Biochemist: The target is an integrase core domain protein from Prevotellaceae: MLIPPIPNRVSIEQRPEDASGQTMGDWEMDTIVGKDGKGAIVTLVEKKSSFMLMEKLDTGKQAVPLAHTVVNLLKELPVPIRTITTDNGSEFAAHEIIARELGTVVYFAHPYCSWEKGV

The starting design is a 64-residue minibinder: QTLAERSAEKQRDILPAFLPEAGDDLSQEVRDLMREIEVLLRRRRPYAAFRTMRRVLAAFRRQQ

Structure prediction before any mutation:
């Protein structure tokens, strides 16, 4: 079975070049799966400061509940948000909710490329 | 208590439920890192705690 595509994905290649942790507002978003099906956690790290947010995903990796959890984590905090970068996990399919509610763009890492090329 | 301190304390409270039981799958590295997080929070160093927390998560993934 093919994994459903993420609609309207915005590639990391479209992300500003300076979104590498030199200024505040660039976040990394990820998920962690609990052992033996114990659910999941979403993590958000602000790359310059290392400031971290974490929250339980009561419904696991479902995309719409994850998006609302992310919005709730960030919307009420006095933190700058310019970019959010994540991998291509299907749990991020509702990224447009995140982008709209926070006034940002969610960027997706390359699905097939490794930055680790042999030299 | 700062926003960073509150966030780091919440993560300390959430994360243990998602880690393996200490006697079964938890390595000495993970136990040492969690102890370090407690010390850092008592010393009011939440950003060092965040960096140590990322190491806990990385170690957990390596054990799986």

Where do they meet?

Structural biologist: Mostly along the target's strands. The binder's first and third helices cover a hydrophobic patch of target I32, I41, V45, F51, M52 and M54, with target E28, D30, K35 and E55 offering charges around it. Every structure and outcome here is a prediction from modeled complexes, not a measurement.

Biochemist: Take Q to A at position 11, R to Q at 54 and V to A at 56 in the binder. Does that variant hold on as well?

Structural biologist: No, it is predicted to hold far less well, and no reliable pose emerges. Binder Q11 hydrogen-bonds to target M52's backbone, which alanine's side chain cannot do, and binder R54 pairs with target E28. Either loss could matter.

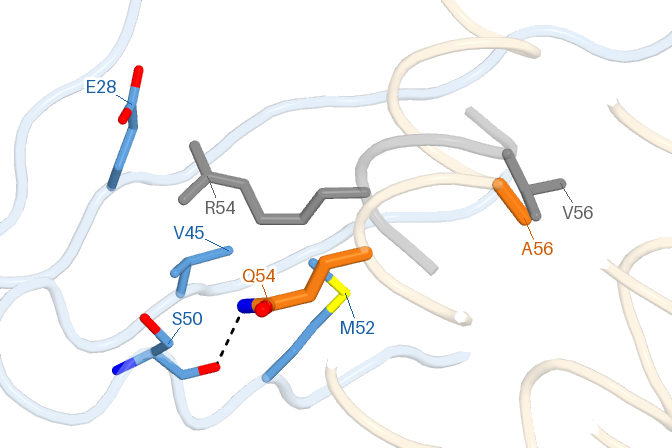
R to Q at 54 and V to A at 56 near target E28, V45, S50 and M52, with old side chains gray, new ones orange and target residues blue. Throughout, dashed lines are the polar contacts of just the one model drawn; the text counts only contacts that most of the models share.

Biochemist: Should S to Q at 7, A to Q at 17 and F to D at 18 go forward?

Structural biologist: No, predicted binding collapses, with no convincing placement. Binder F18 rests against target G34, G39, A40 and I41, probably a costly place to bury a charge.

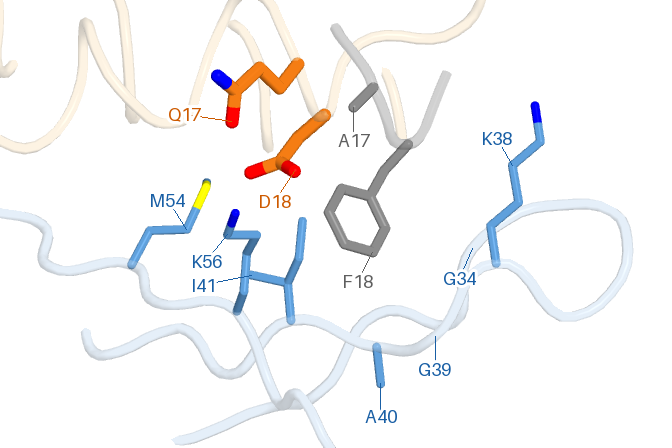
F to D at 18 and A to Q at 17, overlaid on the earlier pose near target G34, K38 and I41.

Biochemist: Up, down or flat for F to H at 18, Y to Q at 47 and R to S at 54?

Structural biologist: Far down, by prediction, and the pose is uncertain. Polar groups replace the binder's rings against target I41 and F51, and serine cannot pair with target E28.

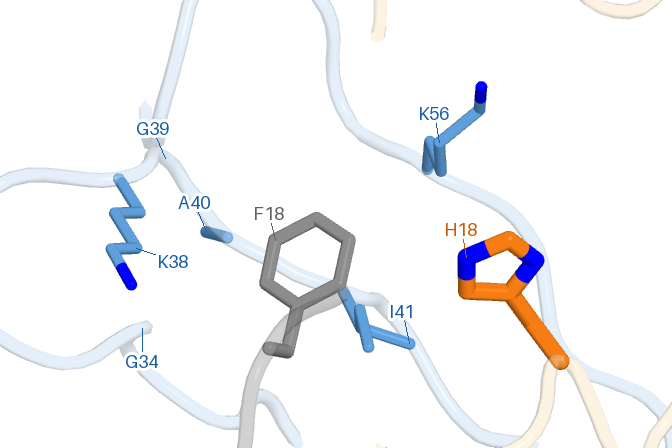
F to H at 18, overlaid on the earlier pose near target G34, A40 and I41.

Biochemist: What do F to M at 50, R to Q at 54 and V to A at 56 do to the complex?

Structural biologist: They strengthen it in the model, making this the working design. Binder M50 keeps contact with target F51 and M52. Binder Q54 gives up the salt bridge to target E28 but hydrogen-bonds to target S50's backbone, while binder A56 has no consistent contact. The last two substitutions also appeared in the first variant, which casts suspicion on its alanine at 11.

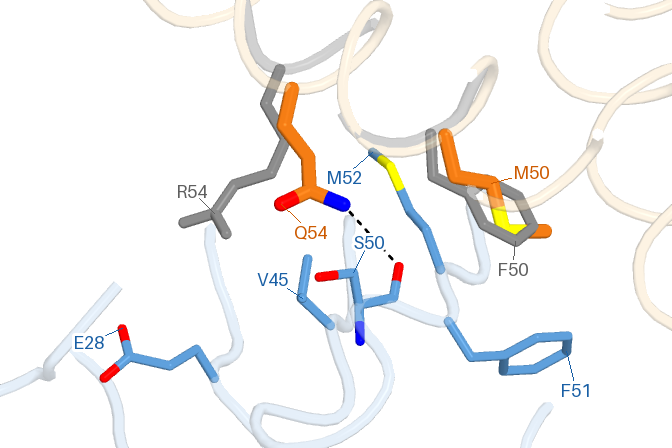
R to Q at 54 and F to M at 50 near target E28, S50, F51 and M52.

Biochemist: Do A to Y at 22, Q to Y at 54 and F to L at 60 improve recognition?

Structural biologist: No, predicted recognition worsens sharply, leaving no dependable pose. Tyrosines may crowd target G34 and V45, where binder A22 and Q54 fit, and leucine offers target I32 less surface.

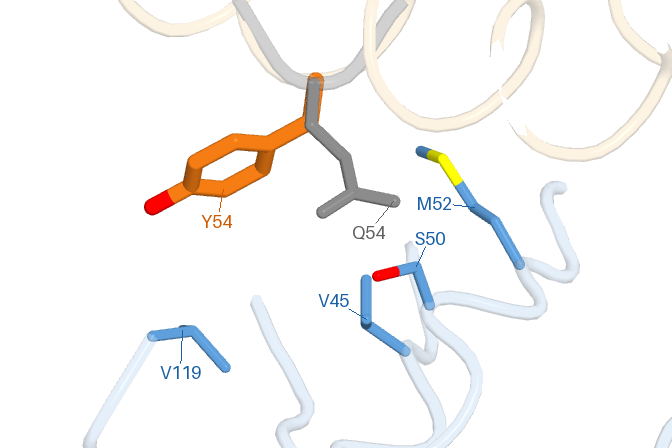
Q to Y at 54, overlaid on the earlier pose near target V45, S50 and M52.

Biochemist: Would F to T at 18, E to Q at 21 and R to G at 61 tighten the grip?

Structural biologist: No, the modeled grip is much weaker. Binder T18 reaches only target I41, and binder Q21 remains peripheral. Glycine forfeits binder R61's salt bridge to target D30 and hydrogen bond to target T31's backbone, and may loosen the helix.

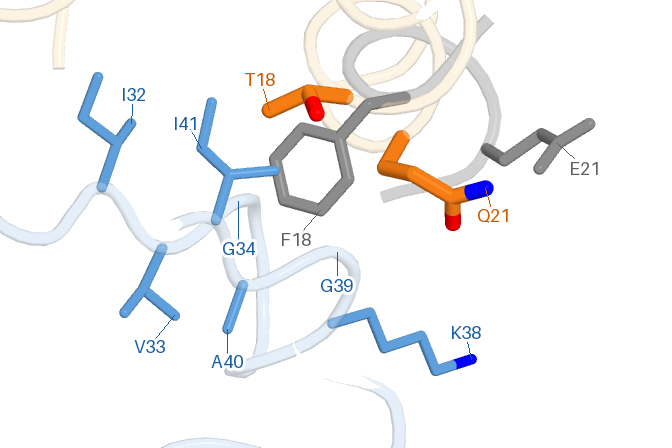
F to T at 18 and E to Q at 21 near target G34, K38 and I41.

Biochemist: With Q to A at 11, D to S at 13 and M to F at 50, does the binder hold as well?

Structural biologist: No, far less well in the prediction, with no trustworthy pose. Binder D13 has no steady partner, so I suspect the lost hydrogen bond at 11 or the returning ring at 50.

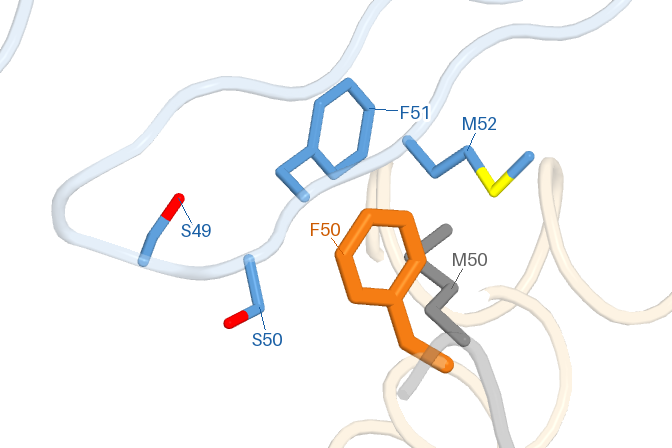
M to F at 50, overlaid on the earlier pose near target S50, F51 and M52.

Biochemist: Are S to N at 7, Q to A at 11 and G to S at 23 worth keeping?

Structural biologist: No, they are expected to undermine binding. Binder N7 picks up the hydrogen bond to target M52's backbone that A11 drops, apparently without compensating fully. Binder L3 and A4 also leave target F51, and binder S23 makes no lasting contact.

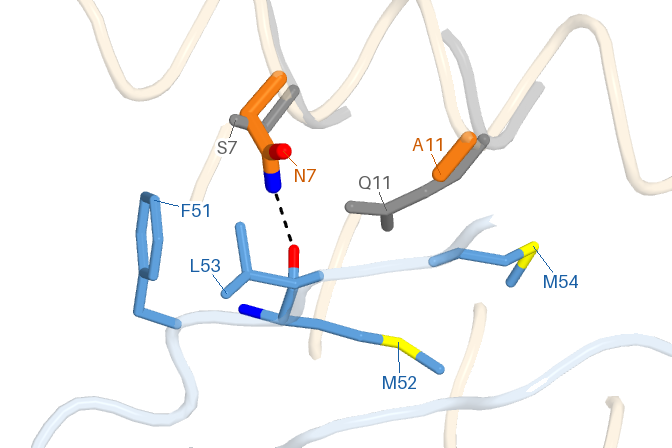
S to N at 7 and Q to A at 11 near target F51, M52 and M54.

Biochemist: Which way does binding go with K to R at 10, Q to N at 11 and F to I at 18?

Structural biologist: Up, in the prediction, and this becomes the working design. Binder R10 keeps the salt bridge to target E55 and adds a hydrogen bond to target M54's backbone. The shorter binder N11 bonds to the backbone of both target M52 and M54. Binder I18 retains the ring's contacts and adds target I32. Satisfying an exposed strand edge plausibly helps, though the three share the credit.

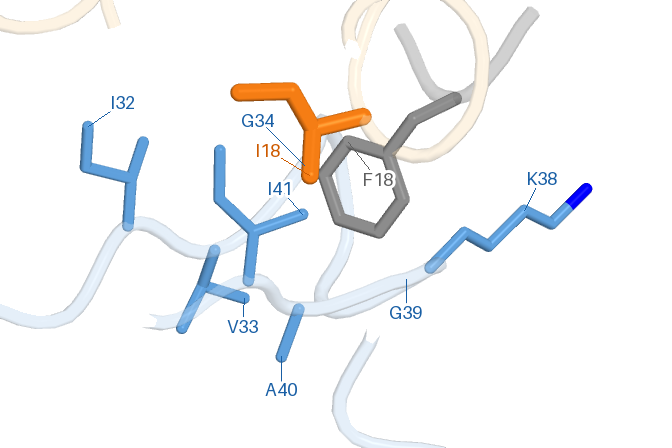
F to I at 18 near target I32, G34, G39, A40 and I41.

Biochemist: How do R to K at 10, N to A at 11 and Q to R at 54 affect the complex?

Structural biologist: They weaken it in the model. All three lose their hydrogen bonds to target backbone. Binder R54 regains target E28 and binder S7 bonds to target M52, but that seems insufficient.

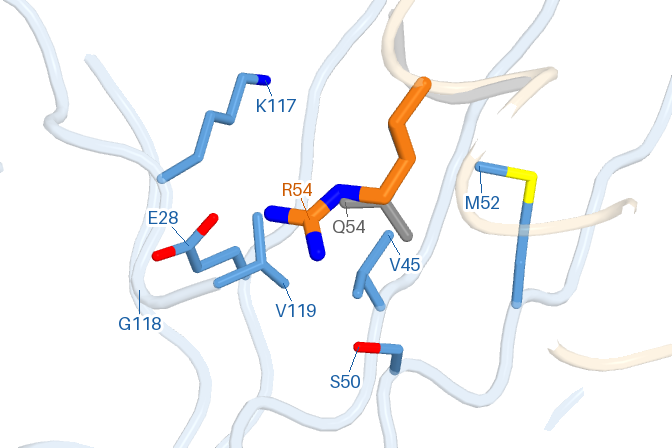
Q to R at 54 near target E28, V45, S50 and M52.

Biochemist: Is recognition better with I to L at 18, Y to K at 47 and F to N at 60?

Structural biologist: No, it is predicted to be far worse, and the binder shifts. Binder L18 meets target I41 and K56 but leaves I32 and G34, while binder K47 abandons target F51. Binder N60 gains a hydrogen bond to target V33's backbone, apparently too little for the lost packing.

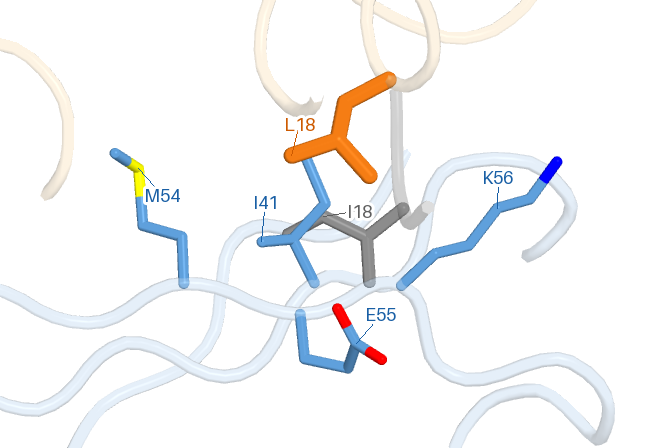
I to L at 18 near target I41 and K56, with the old binder overlaid on the new pose.

Biochemist: Would L to Q at 3, N to D at 11 and M to L at 50 strengthen the grip?

Structural biologist: No, the computed grip weakens greatly and the placement is unreliable. Aspartate cannot donate hydrogen bonds to backbone carbonyls as asparagine can, and glutamine is a poorer hydrophobic partner for target F51 and P78.

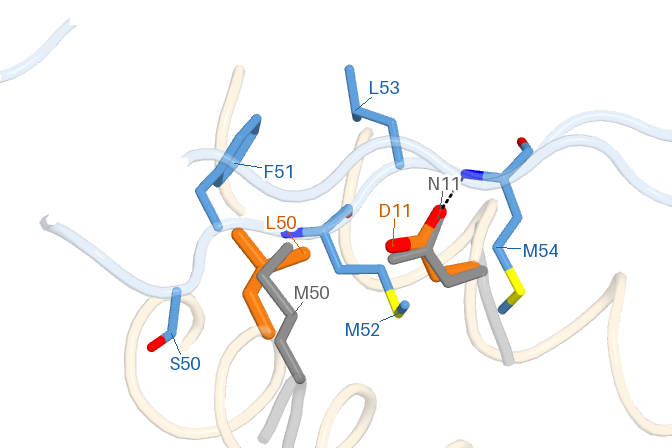
N to D at 11 and M to L at 50 near target F51, M52 and M54.

Biochemist: Does a variant with R to K at 10, D to E at 25 and Y to R at 47 hold as well?

Structural biologist: No, its predicted hold is much poorer. Binder K10 keeps target E55 but misses the backbone. Binder E25 loses the salt bridge to target K35 despite keeping the charge, and binder R47 leaves target F51.

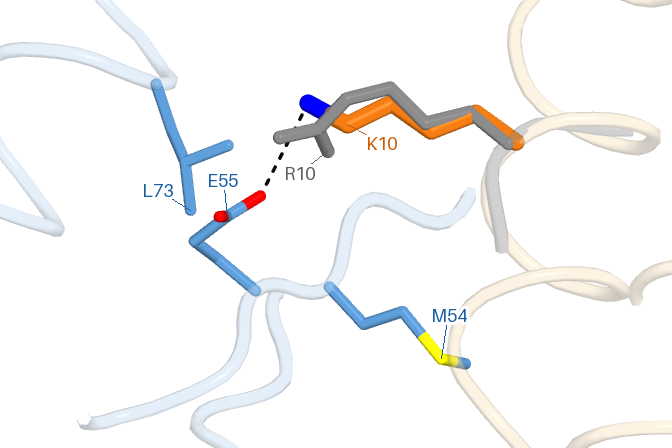
R to K at 10 near target M54, E55 and L73.

Biochemist: Should we adopt I to L at 14, Y to F at 47 and R to Y at 61?

Structural biologist: No, predicted binding suffers badly. Binder F47 preserves tyrosine's contacts, so the likelier causes are binder Y61 losing target D30 and T31, and binder L14 losing target E55.

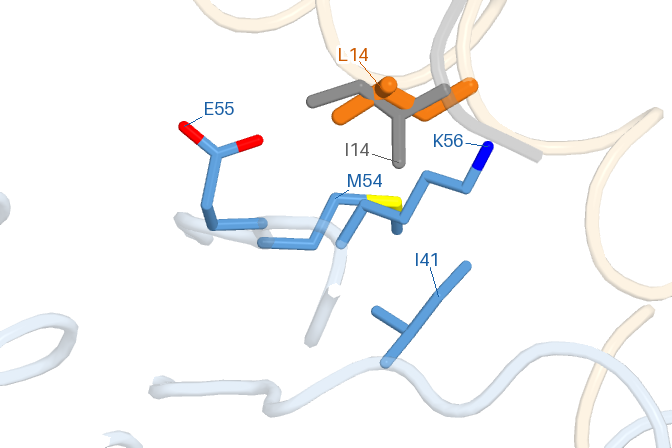
I to L at 14 near target I41, M54, E55 and K56.

Biochemist: Up, down or flat for L to K at 3, R to E at 10 and L to I at 57?

Structural biologist: Steeply down in the model. Binder E10 loses its contacts, probably repelled by target E55, and binder K3 only grazes target F51. Binder I57 still meets target I32.

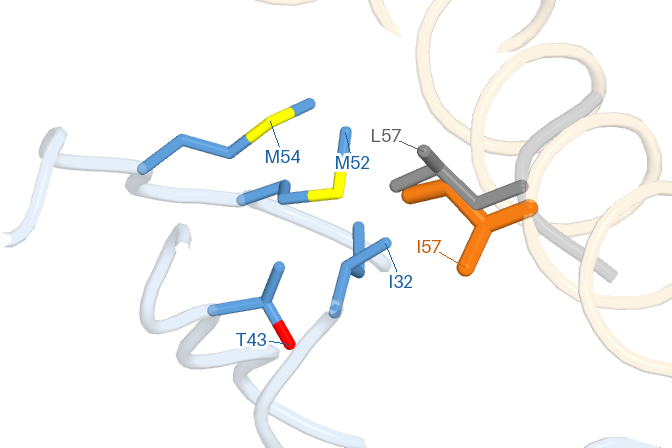
L to I at 57 near target I32, T43, M52 and M54.

Biochemist: What do N to F at 11, I to Y at 18 and Q to Y at 64 do to the complex?

Structural biologist: They are predicted to weaken it greatly. Binder F11 lies against target M52 and M54 but cannot hydrogen-bond, and binder R10 loses its backbone bond too. Binder Y18 trades target I32 for a bond to target A40's backbone, while binder Y64 stays marginal.

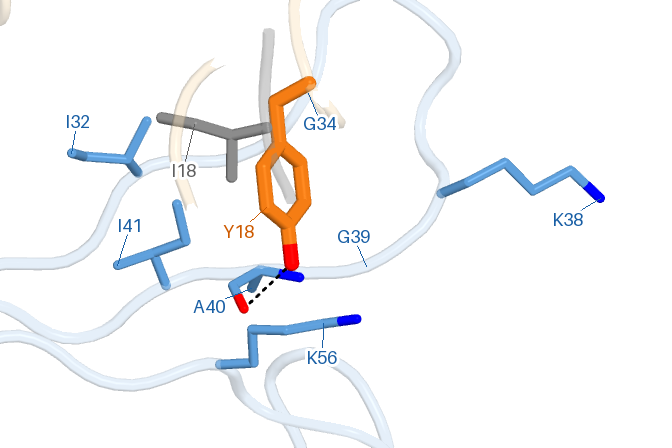
I to Y at 18 near target I32, G34, A40 and I41.

Biochemist: Do N to F at 11, D to Q at 25 and M to W at 50 improve recognition?

Structural biologist: No, modeled recognition falls sharply, without a credible pose. The binder gives up its amide at 11 and its charge facing target K35, and tryptophan may be too bulky beside target F51.

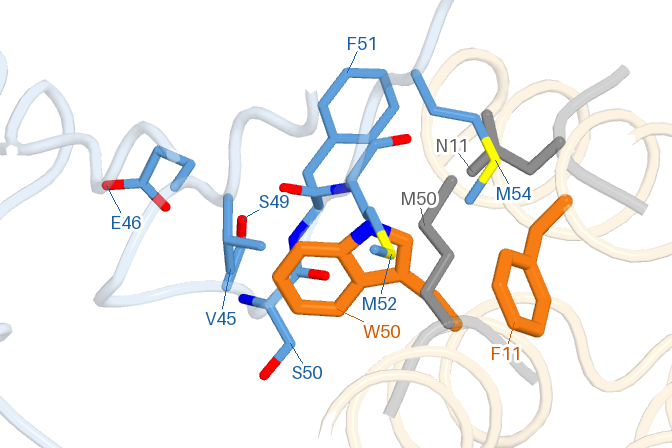
M to W at 50 and N to F at 11, overlaid on the earlier pose near target F51, M52 and M54.

Biochemist: Would R to K at 10, I to A at 14 and M to F at 50 tighten the grip?

Structural biologist: No, the expected grip is far weaker, and no pose is dependable. Alanine probably leaves a gap over target M54, though the other substitutions may contribute.

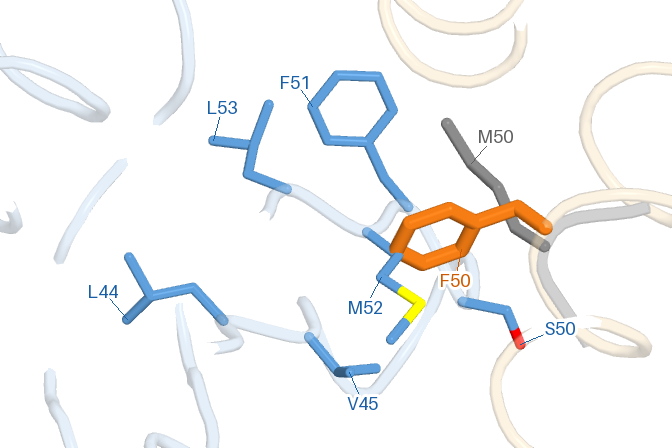
M to F at 50, overlaid on the earlier pose near target S50, F51 and M52.

Biochemist: Which design comes out best?

Structural biologist: The working design carrying R10, N11, I18, M50, Q54 and A56. Its interface is confidently modeled, and it is predicted to bind far better than the start: QTLAERSAERNRDILPAILPEAGDDLSQEVRDLMREIEVLLRRRRPYAAMRTMQRALAAFRRQQ

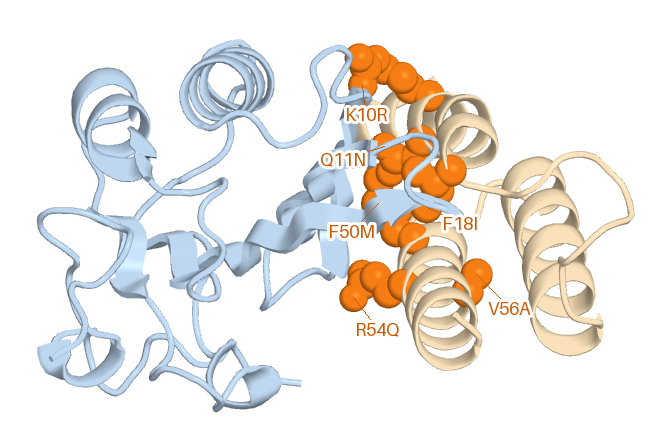
The final complex, with the target pale blue, the binder pale orange and side chains that differ from the start as orange spheres.

Biochemist: So what does this target want?

Structural biologist: The predictions favor hydrophobic packing combined with hydrogen bonds to exposed target backbone, though grouped substitutions leave individual contributions uncertain. For the backbone bonds, they favor binder R10, N11 and Q54, addressing target M54, M52 and S50. For packing, they favor binder L3, M50 and an aromatic at 47 around target F51, binder I14 on target M54, and binder I18, L57 and F60 around target I32. At the rim, binder R10, D25 and R61 pair with target E55, K35 and D30, whereas the salt bridge to target E28 appears dispensable.

The predictions argue against losing the amide at binder position 11, putting polar or charged residues at 3, 18 or 47, adding large rings at 50 or 54, and removing the positive charges at 10 and 61. Even conservative swaps, such as leucine at 18 or glutamate at 25, can lose the modeled contacts.